Tuning a nanobody against a sheet of a Mycobacterium branderi transposase

A beta sheet offers a binder an awkward mixture: backbone groups that need well-aligned hydrogen-bond partners, hydrophobic side chains to cover, and charges that are costly to shield from water without compensation. That was the problem posed by this site on the transposase IS200-like domain-containing protein from Mycobacterium branderi, where leucines and valines sat among histidines, aspartates and an arginine. The binder was a 126-residue nanobody. All structures were models, and computation alone decided whether a mutation strengthened binding, weakened it or left it unchanged.

Target sequence, possibly one domain of the protein: MWSLGLHLVWSLKYRRAILGGRVAARCGELLVGIADEHGWQIVAKDVMPDHVDLLVRVGPADAPASVVRAFKGHTARVLRHEFP

Starting nanobody: EVQLVESGGGLVQAGDSLRLSCTASGRTISDYIVAWFRQAPGKEREFVSVIMLKYDATDYADSVRGRFSISADSAKNTVYLQMNSLKPEDTAVYYCAVVDSDSSVNYFAASEFDHWGQGTQVTVSS

Structure prediction before any mutation:
């Protein structure tokens, strides 16, 4: 039962240009994991060294602000830890 | 400014197929999230399907999944909605609508879309 189709777009941060591809690859993995954890369906994703575009189906009880926080906030925290 | 013109609507019988077209002018459809919405008499506009050409990504309302197919022809700046196995419940005015592809939006919500066509009537008799 799906009640929201969200298109989300945001910038990725990286400390060095040569890390951009590795950061993007890891971000893609994290996005899939977050969606699986919450039961959300990624319709499409485009993860580039400098930005993310995400189409996702979420449930009727999921507030858009909470969805954004889950994807953007968690990926930012993990990536900052793994790519200081 | 982008302008959208829908075509292809008509009167058909249950089980028939129709293909709707939405042709844009003024801007290329590859810059947009392009969606089809429909409005039955006395009801609100409801999401039918969406395409983002940038990623070749599509989504559908559950009520039409498996029966409808959205596609695009960039050379003609046109988005299509192939509607198969039509039911009387599909009777509505069908609209195409666009919003900038770099916008974060709820694409189920008609209010998120900035530009609309004038619509094309689809009537499915039982």
């Amino acid at each position: 039962m799906w009640s929201l189709g969200l298109h989300l777009v945001w910038s990725l941060k990286y400390r060095r240009a040569i890390l951009g591809g590795r950061v993007a690859a890891r971000c893609g993995e994290l996005l899939v994991g977050i969606a699986d954890e919450h039961g959300w369906q990624i319709v499409a994703k485009d993860v580039m060294p400098d930005h993310v575009d995400l189409l996702v189906r979420v449930g009727p009880a999921d507030a858009p602000a909470s969805v954004v926080r889950a994807f953007k906030g968690h990926t930012a925290r993990v990536l900052r830890h793994e790519f200081p | 400014e982008v302008q959208l013109v829908e075509s292809g609507g008509g009167l058909v019988q249950a089980g028939d197929s129709l293909r709707l077209s939405c042709t844009a002018s003024g801007r290329t459809i590859s810059d947009y999230i392009v969606a089809w919405f429909r409005q039955a008499p006395g009801k609100e506009r409801e999401f039918v399907s969406v395409i983002m050409l940038k990623y070749d990504a599509t989504d559908y309302a559950d009520s039409v999944r498996g029966r409808f197919s959205i596609s695009a022809d960039s050379a003609k700046n046109t988005v299509y909605l192939q509607m198969n196995s039509l039911k009387p419940e599909d009777t509505a005015v069908y609209y195409c609508a666009v919003v900038d592809s770099d916008s974060s939006v709820n694409y189920f919500a008609a209010s998120e879309f900035d530009h609309w066509g004038q619509g094309t009537q689809v009537t499915v008799s039982s």

Numbering runs sequentially along each chain and does not follow an antibody scheme. In the starting model, the nanobody's CDR3 lay along the target strand from L4 to V9, with V105 and Y107 pairing backbone to backbone with target H7 and G5. CDR2 reached the neighbouring strands around target D46, D53 and L55, while nanobody D59, Y60 and D62 gathered at target R57. Each design was a single mutation of the best sequence so far, called the template here, and was compared with it. Mutations always refer to the nanobody.

Y107N, in CDR3, made predicted binding much weaker. Besides pairing its backbone with target G5, the tyrosine had packed against G5, L6 and L55. Glycine has no side chain, so it leaves room on a sheet that a neighbouring aromatic ring can fill. Asparagine was probably too small to provide that cover, although the variant could not be placed reliably enough to inspect its contacts.

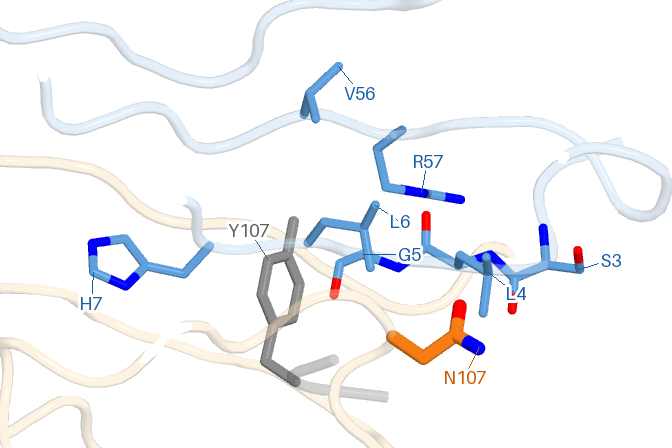
Y107N overlaid on the template's pose near target G5, L6 and H7, with the old side chain gray, the new one orange and target residues blue. Each close-up shows one of several predicted models, with close polar atoms joined by dashes; the discussion ignores those that don't recur across predictions.

With Y107R, the modelled interaction also became far weaker, and no trustworthy binding geometry emerged. Arginine has length and a flat end group, but it would have brought a positive charge to the largely nonpolar patch that the tyrosine covered, not far from target R57. Size alone did not appear to be enough.

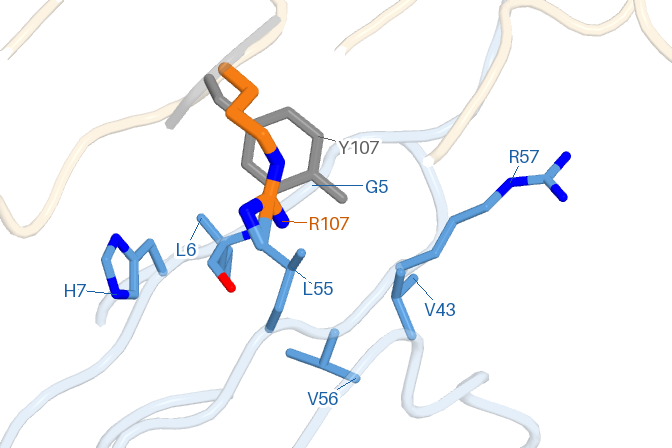
Y107R with target G5, L6, L55 and R57.

Y107K was expected to hurt badly. The position of the nanobody was again uncertain, so any explanation rests on the tyrosine's old contacts. A thin, flexible chain ending in a charge seemed a poor substitute for a rigid ring lying over target G5 and L55.

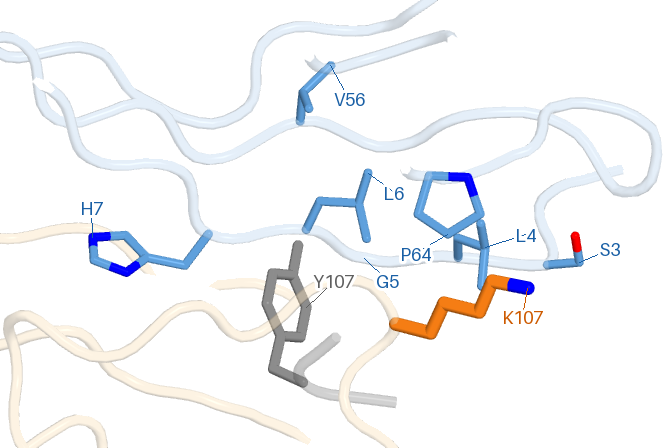
Y107K superimposed on the template's pose, near target G5, L6 and H7.

Next door, F108Y weakened predicted binding sharply. The phenylalanine had rested against target S3, L4, G5 and R57, and the variant yielded no dependable arrangement to compare with that. Since the only addition was a hydroxyl, the ring tip may have had little room or no suitable partner for a polar group. The starting sequence remained the template.

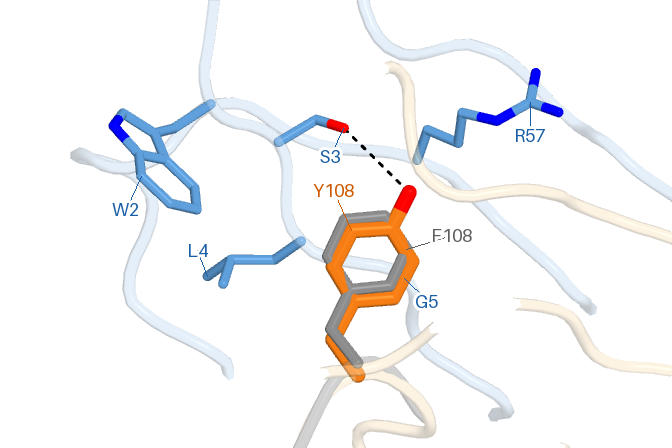
F108Y beside target S3, L4, G5 and R57.

Y55F, in CDR2, made the modelled interaction much stronger. The tyrosine had packed against target D46 and D53 and formed a hydrogen bond with D53. Phenylalanine gave up that bond but kept both packing contacts and added A44, K45 and L55. An interface hydrogen bond has to repay the cost of taking its partners out of water, and this one may not have done so, or it may have held the ring in a less favorable position. This design became the template.

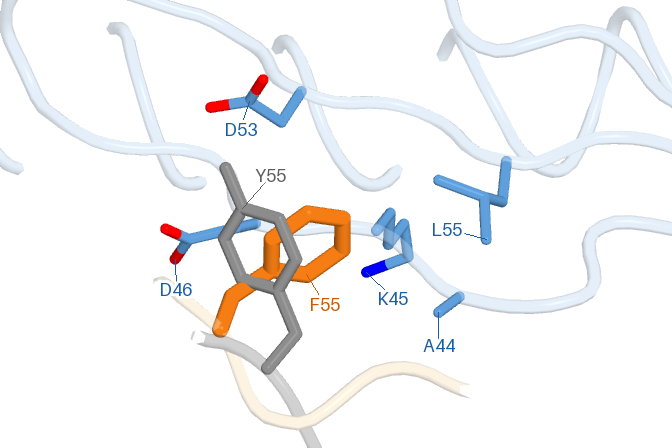
Y55F among target A44, K45, D46, D53 and L55.

On the new template, Y107L led to far weaker predicted binding, with no convincing placement on the target. Leucine is hydrophobic, so the earlier losses at this position could not be blamed solely on charge or polarity. Its short, branched side chain presumably could not reproduce the tyrosine's broad face against target G5, L6 and L55.

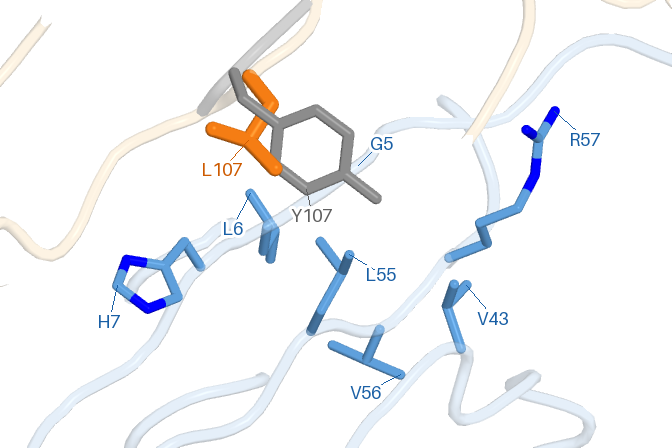
Y107L near target G5, L6 and L55.

Predicted binding was weaker with F108E. Glutamate still packed against target L4 and G5, and it gained a hydrogen bond to the G5 backbone and a salt bridge with R57. However, the ring's packing against S3 and R57 disappeared, as did the hydrogen bond from the backbone of nanobody Y60 to R57. That arginine already had acidic partners in nanobody D59 and D62, so another may have been worth less than the interactions it displaced.

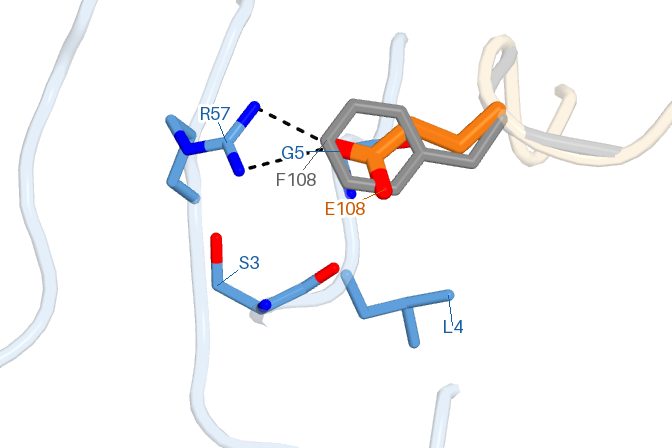
F108E with target S3, L4, G5 and R57.

S103P, also in CDR3, was expected to hurt a great deal. The serine's backbone had made a hydrogen bond to target H7, whereas proline only grazed H7 and V9. The neighbouring S104 also lost its hydrogen bond to the backbone of target V9. Proline restricts backbone angles and lacks an amide hydrogen, so it probably disturbed the way this stretch lined up with the target strand.

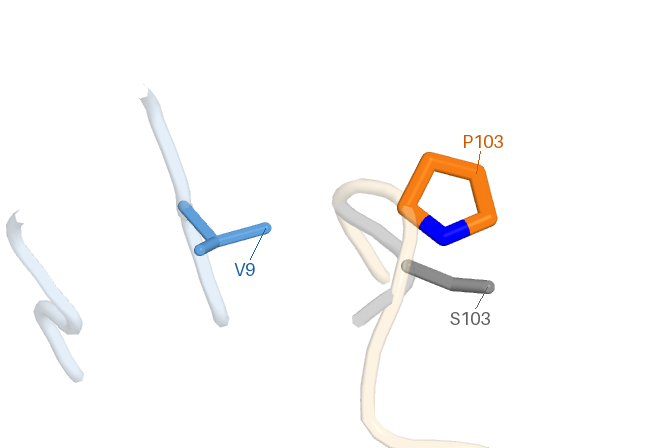
S103P next to target V9.

Y107F left the modelled interaction far weaker, and the complex could not be modelled with confidence. This mutation preserved the ring that had lain against target G5, L6 and L55, removing only its hydroxyl. The tyrosine's known hydrogen bond used its backbone, so the contacts did not explain the loss. An aromatic ring alone was evidently insufficient, and the same chemical change that was favored at position 55 did not transfer to 107.

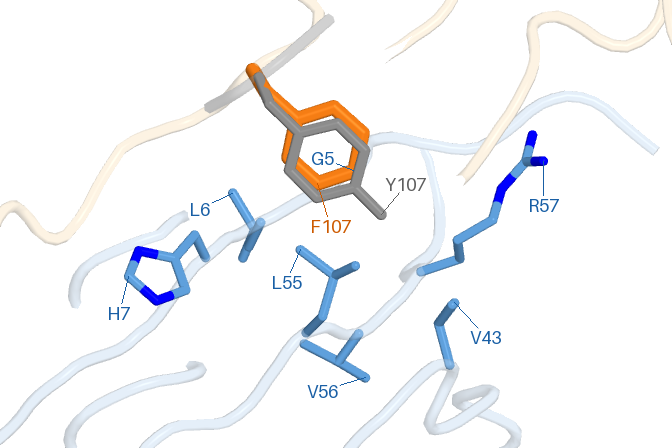
Y107F near target G5, L6, H7 and L55.

With F55T, predicted binding stayed about the same. Threonine packed only against target D46, giving up the phenylalanine's contacts with A44, K45, D53 and L55, while nanobody Y107 picked up packing against target H7. That so small a residue could match the ring suggested that broad coverage was not essential at 55, and that the earlier gain may have owed more to removing the tyrosine. The template kept F55.

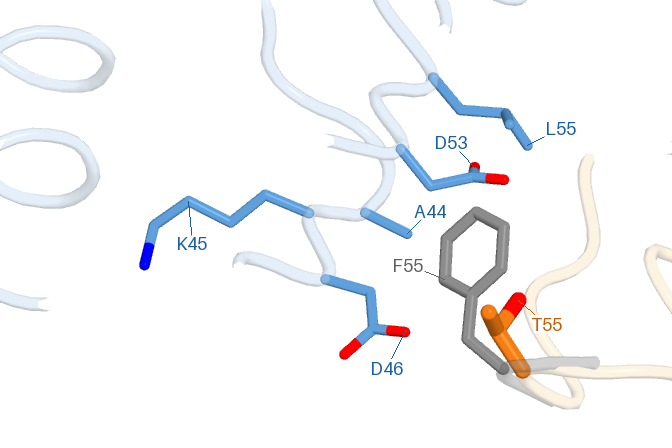
F55T among target A44, K45, D46, D53 and L55.

F108Y, tried this time on the F55 template, made the modelled interaction weaker. Here the contacts could be compared: tyrosine retained target S3, L4 and G5 but no longer packed against R57. The hydroxyl may have shifted the ring away from the arginine. The penalty was smaller than on the starting sequence, but its direction was the same.

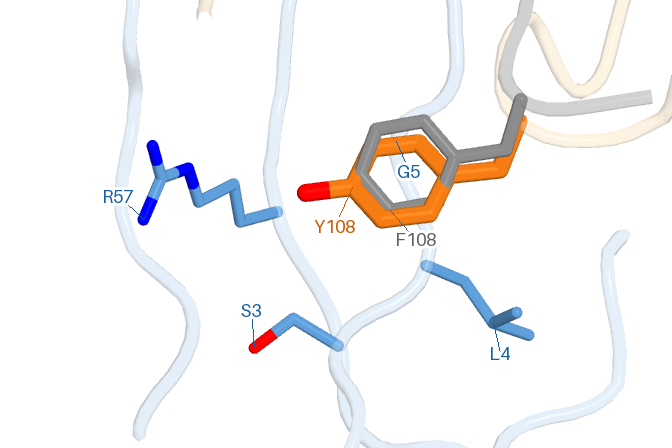
F108Y on the F55 template, with target S3, L4, G5 and R57.

D59E, in CDR2, produced a large drop in predicted binding. The aspartate had packed against target V43 and formed a salt bridge with R57, and the glutamate variant had no reliable binding mode. The charge was unchanged, which pointed to geometry: an extra methylene may have carried the carboxylate past its best position or crowded the other residues around the arginine.

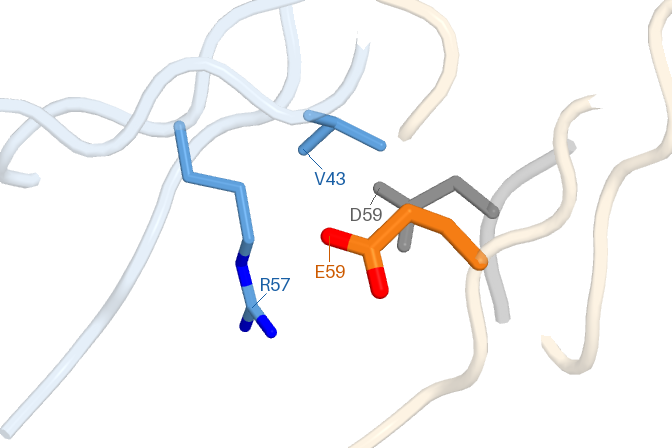
D59E with target V43 and R57.

When Y107N was applied to the F55 template, predicted binding was far weaker, as it had been on the starting sequence. Once more the nanobody's placement was doubtful. The improvement in CDR2 apparently could not compensate for losing the tyrosine over target G5, L6 and L55.

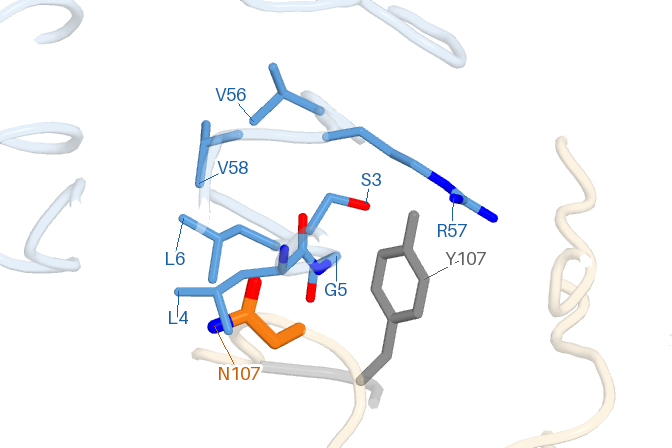
Y107N laid onto the F55 template's pose, near target G5, L6 and R57.

S101L, in CDR3, was expected to hurt. Serine had only brushed target H7 and D53, and leucine did no more, while nanobody F55 lost its packing against target K45. The added hydrophobic bulk thus found no real surface to cover. It may have nudged the nearby loops, but these small contact changes did not clearly account for the result.

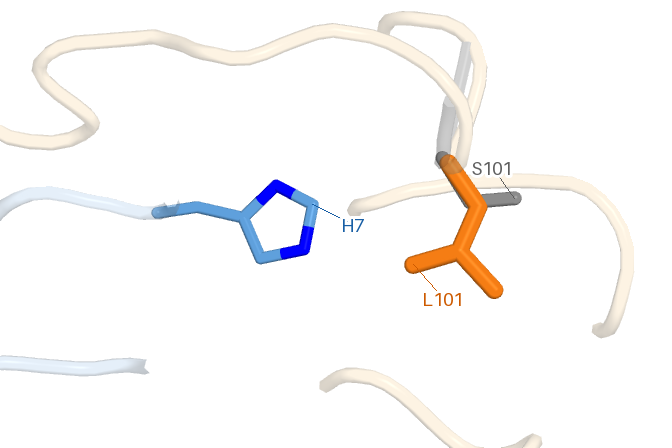
S101L near target H7.

The modelled interaction became weaker with S104Y. In the template, this CDR3 serine packed against target L8 and made a hydrogen bond to the backbone of V9. Tyrosine kept L8 and reached out to P64 and V68, but the hydrogen bond was gone. A short hydroxyl satisfying the target's backbone seemed more valuable here than extra hydrophobic contact farther away.

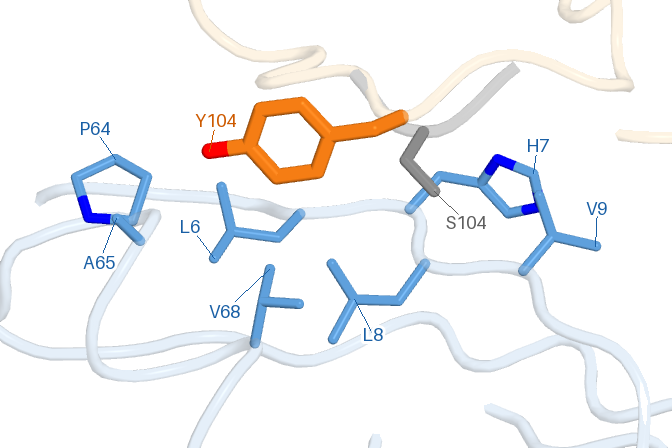
S104Y among target L8, V9, P64 and V68.

F108W weakened predicted binding. Tryptophan packed against target S3, L4 and G5 but lost the phenylalanine's contact with R57. Elsewhere, nanobody Y107 gained packing against target H7 and F55 lost it against K45, suggesting a small rearrangement. Glutamate, tyrosine and tryptophan had now all failed to preserve packing on R57, a plausible reason why phenylalanine was preferred.

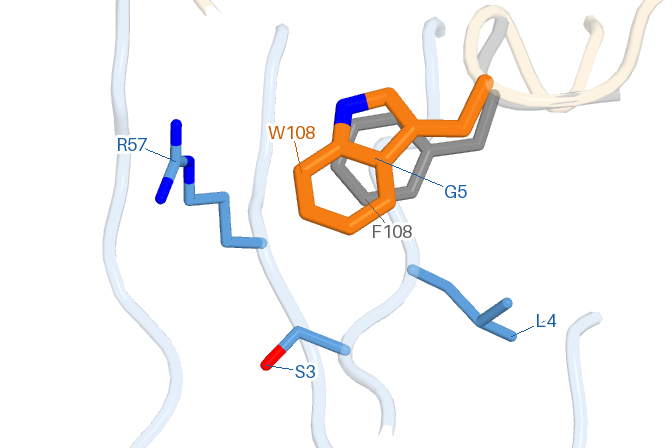
F108W beside target S3, L4, G5 and R57.

For D59T, predicted binding was much weaker, and the model gave no secure placement. Threonine might have been able to touch target V43, but it could not replace the aspartate's salt bridge with R57. Taken with D59E, this suggested that the position needed both the negative charge and the short reach of aspartate.

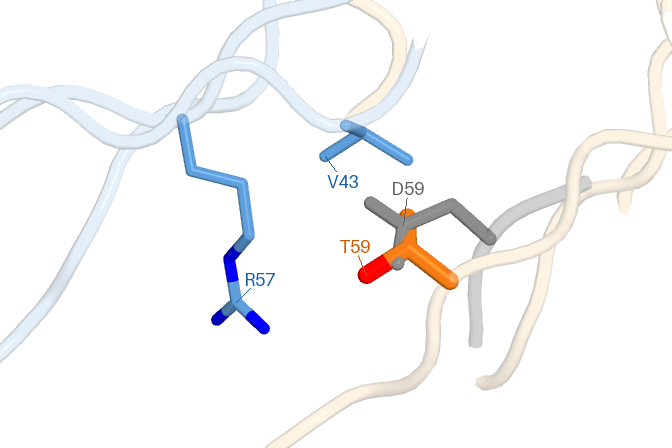
D59T with target V43 and R57.

F55I made the modelled interaction stronger. Isoleucine packed against target D46 and D53, without the ring's contacts to A44, K45 and L55, so a larger footprint could not explain the gain. A compact nonpolar side chain may simply have fitted better against the two aspartates. That would be consistent with the smaller, more polar threonine only matching phenylalanine, and with tyrosine trailing them all. The I55 design became the template.

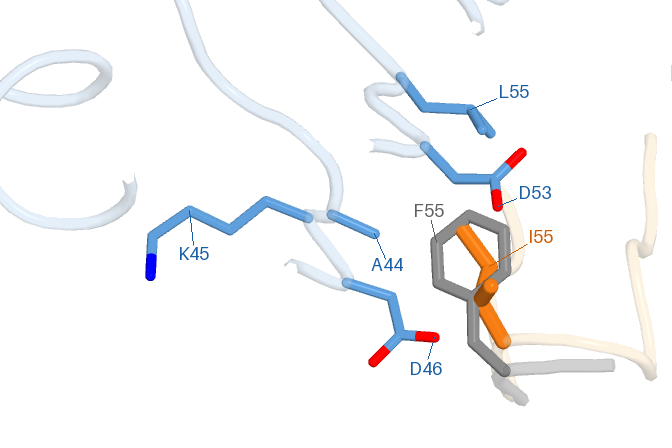
F55I among target A44, K45, D46, D53 and L55.

S103P on the I55 template weakened predicted binding greatly. As before, the hydrogen bond from the serine's backbone to target H7 was lost, and proline made only glancing contact, here with H7, L8 and V9. Seeing this on two templates supported the inference that the backbone at 103 was poorly suited to proline.

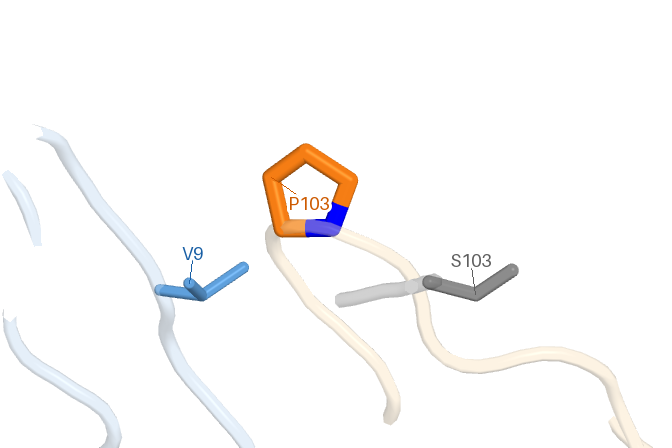
S103P near target V9, with the template superimposed on the variant's pose.

The best design overall was therefore the I55 template. It differed from the start only by Y55I, reached through Y55F, and its predicted binding was far stronger, with a confidently modelled interface. In that model, nanobody K54 formed a salt bridge with target D53, the residue to which Y55 had originally been hydrogen-bonded. No design tested the contribution of that salt bridge separately.

Final nanobody: EVQLVESGGGLVQAGDSLRLSCTASGRTISDYIVAWFRQAPGKEREFVSVIMLKIDATDYADSVRGRFSISADSAKNTVYLQMNSLKPEDTAVYYCAVVDSDSSVNYFAASEFDHWGQGTQVTVSS

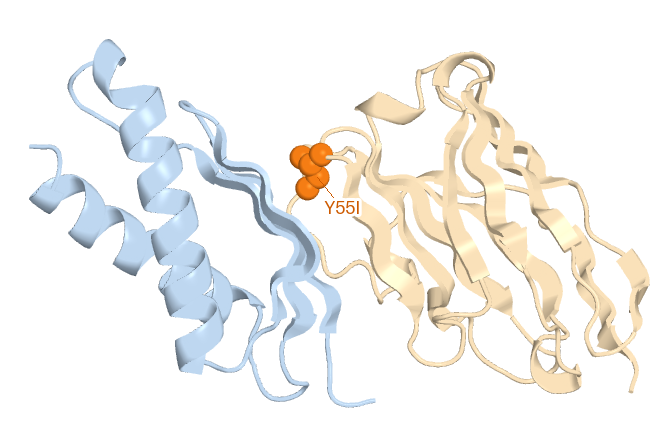
The final complex, with the target pale blue, the nanobody pale orange and the side chain that differs from the start shown as orange spheres.

The predictions favored a binder that followed the target strand from G5 to V9 and preserved its hydrogen bonds, using the backbones of nanobody S103, V105 and Y107 and a small hydroxyl side chain at 104. They favored tyrosine specifically at 107, over target G5, L6 and L55, and phenylalanine at 108, spanning target S3 to G5 and R57. That arginine was best served by aspartate at nanobody 59, alongside the Y60 backbone and D62, which were never varied. Against target D46 and D53, the preferred residue at nanobody 55 was the compact, hydrophobic isoleucine.

The changes to avoid, by the same predictions, were proline at 103, leucine at 101, a large ring at 104, a longer or uncharged residue at 59, and any of the tested replacements at 107 and 108, however conservative they looked. On this site, keeping backbone pairing and close side-chain fit was expected to matter more than adding bulk or new polar contacts.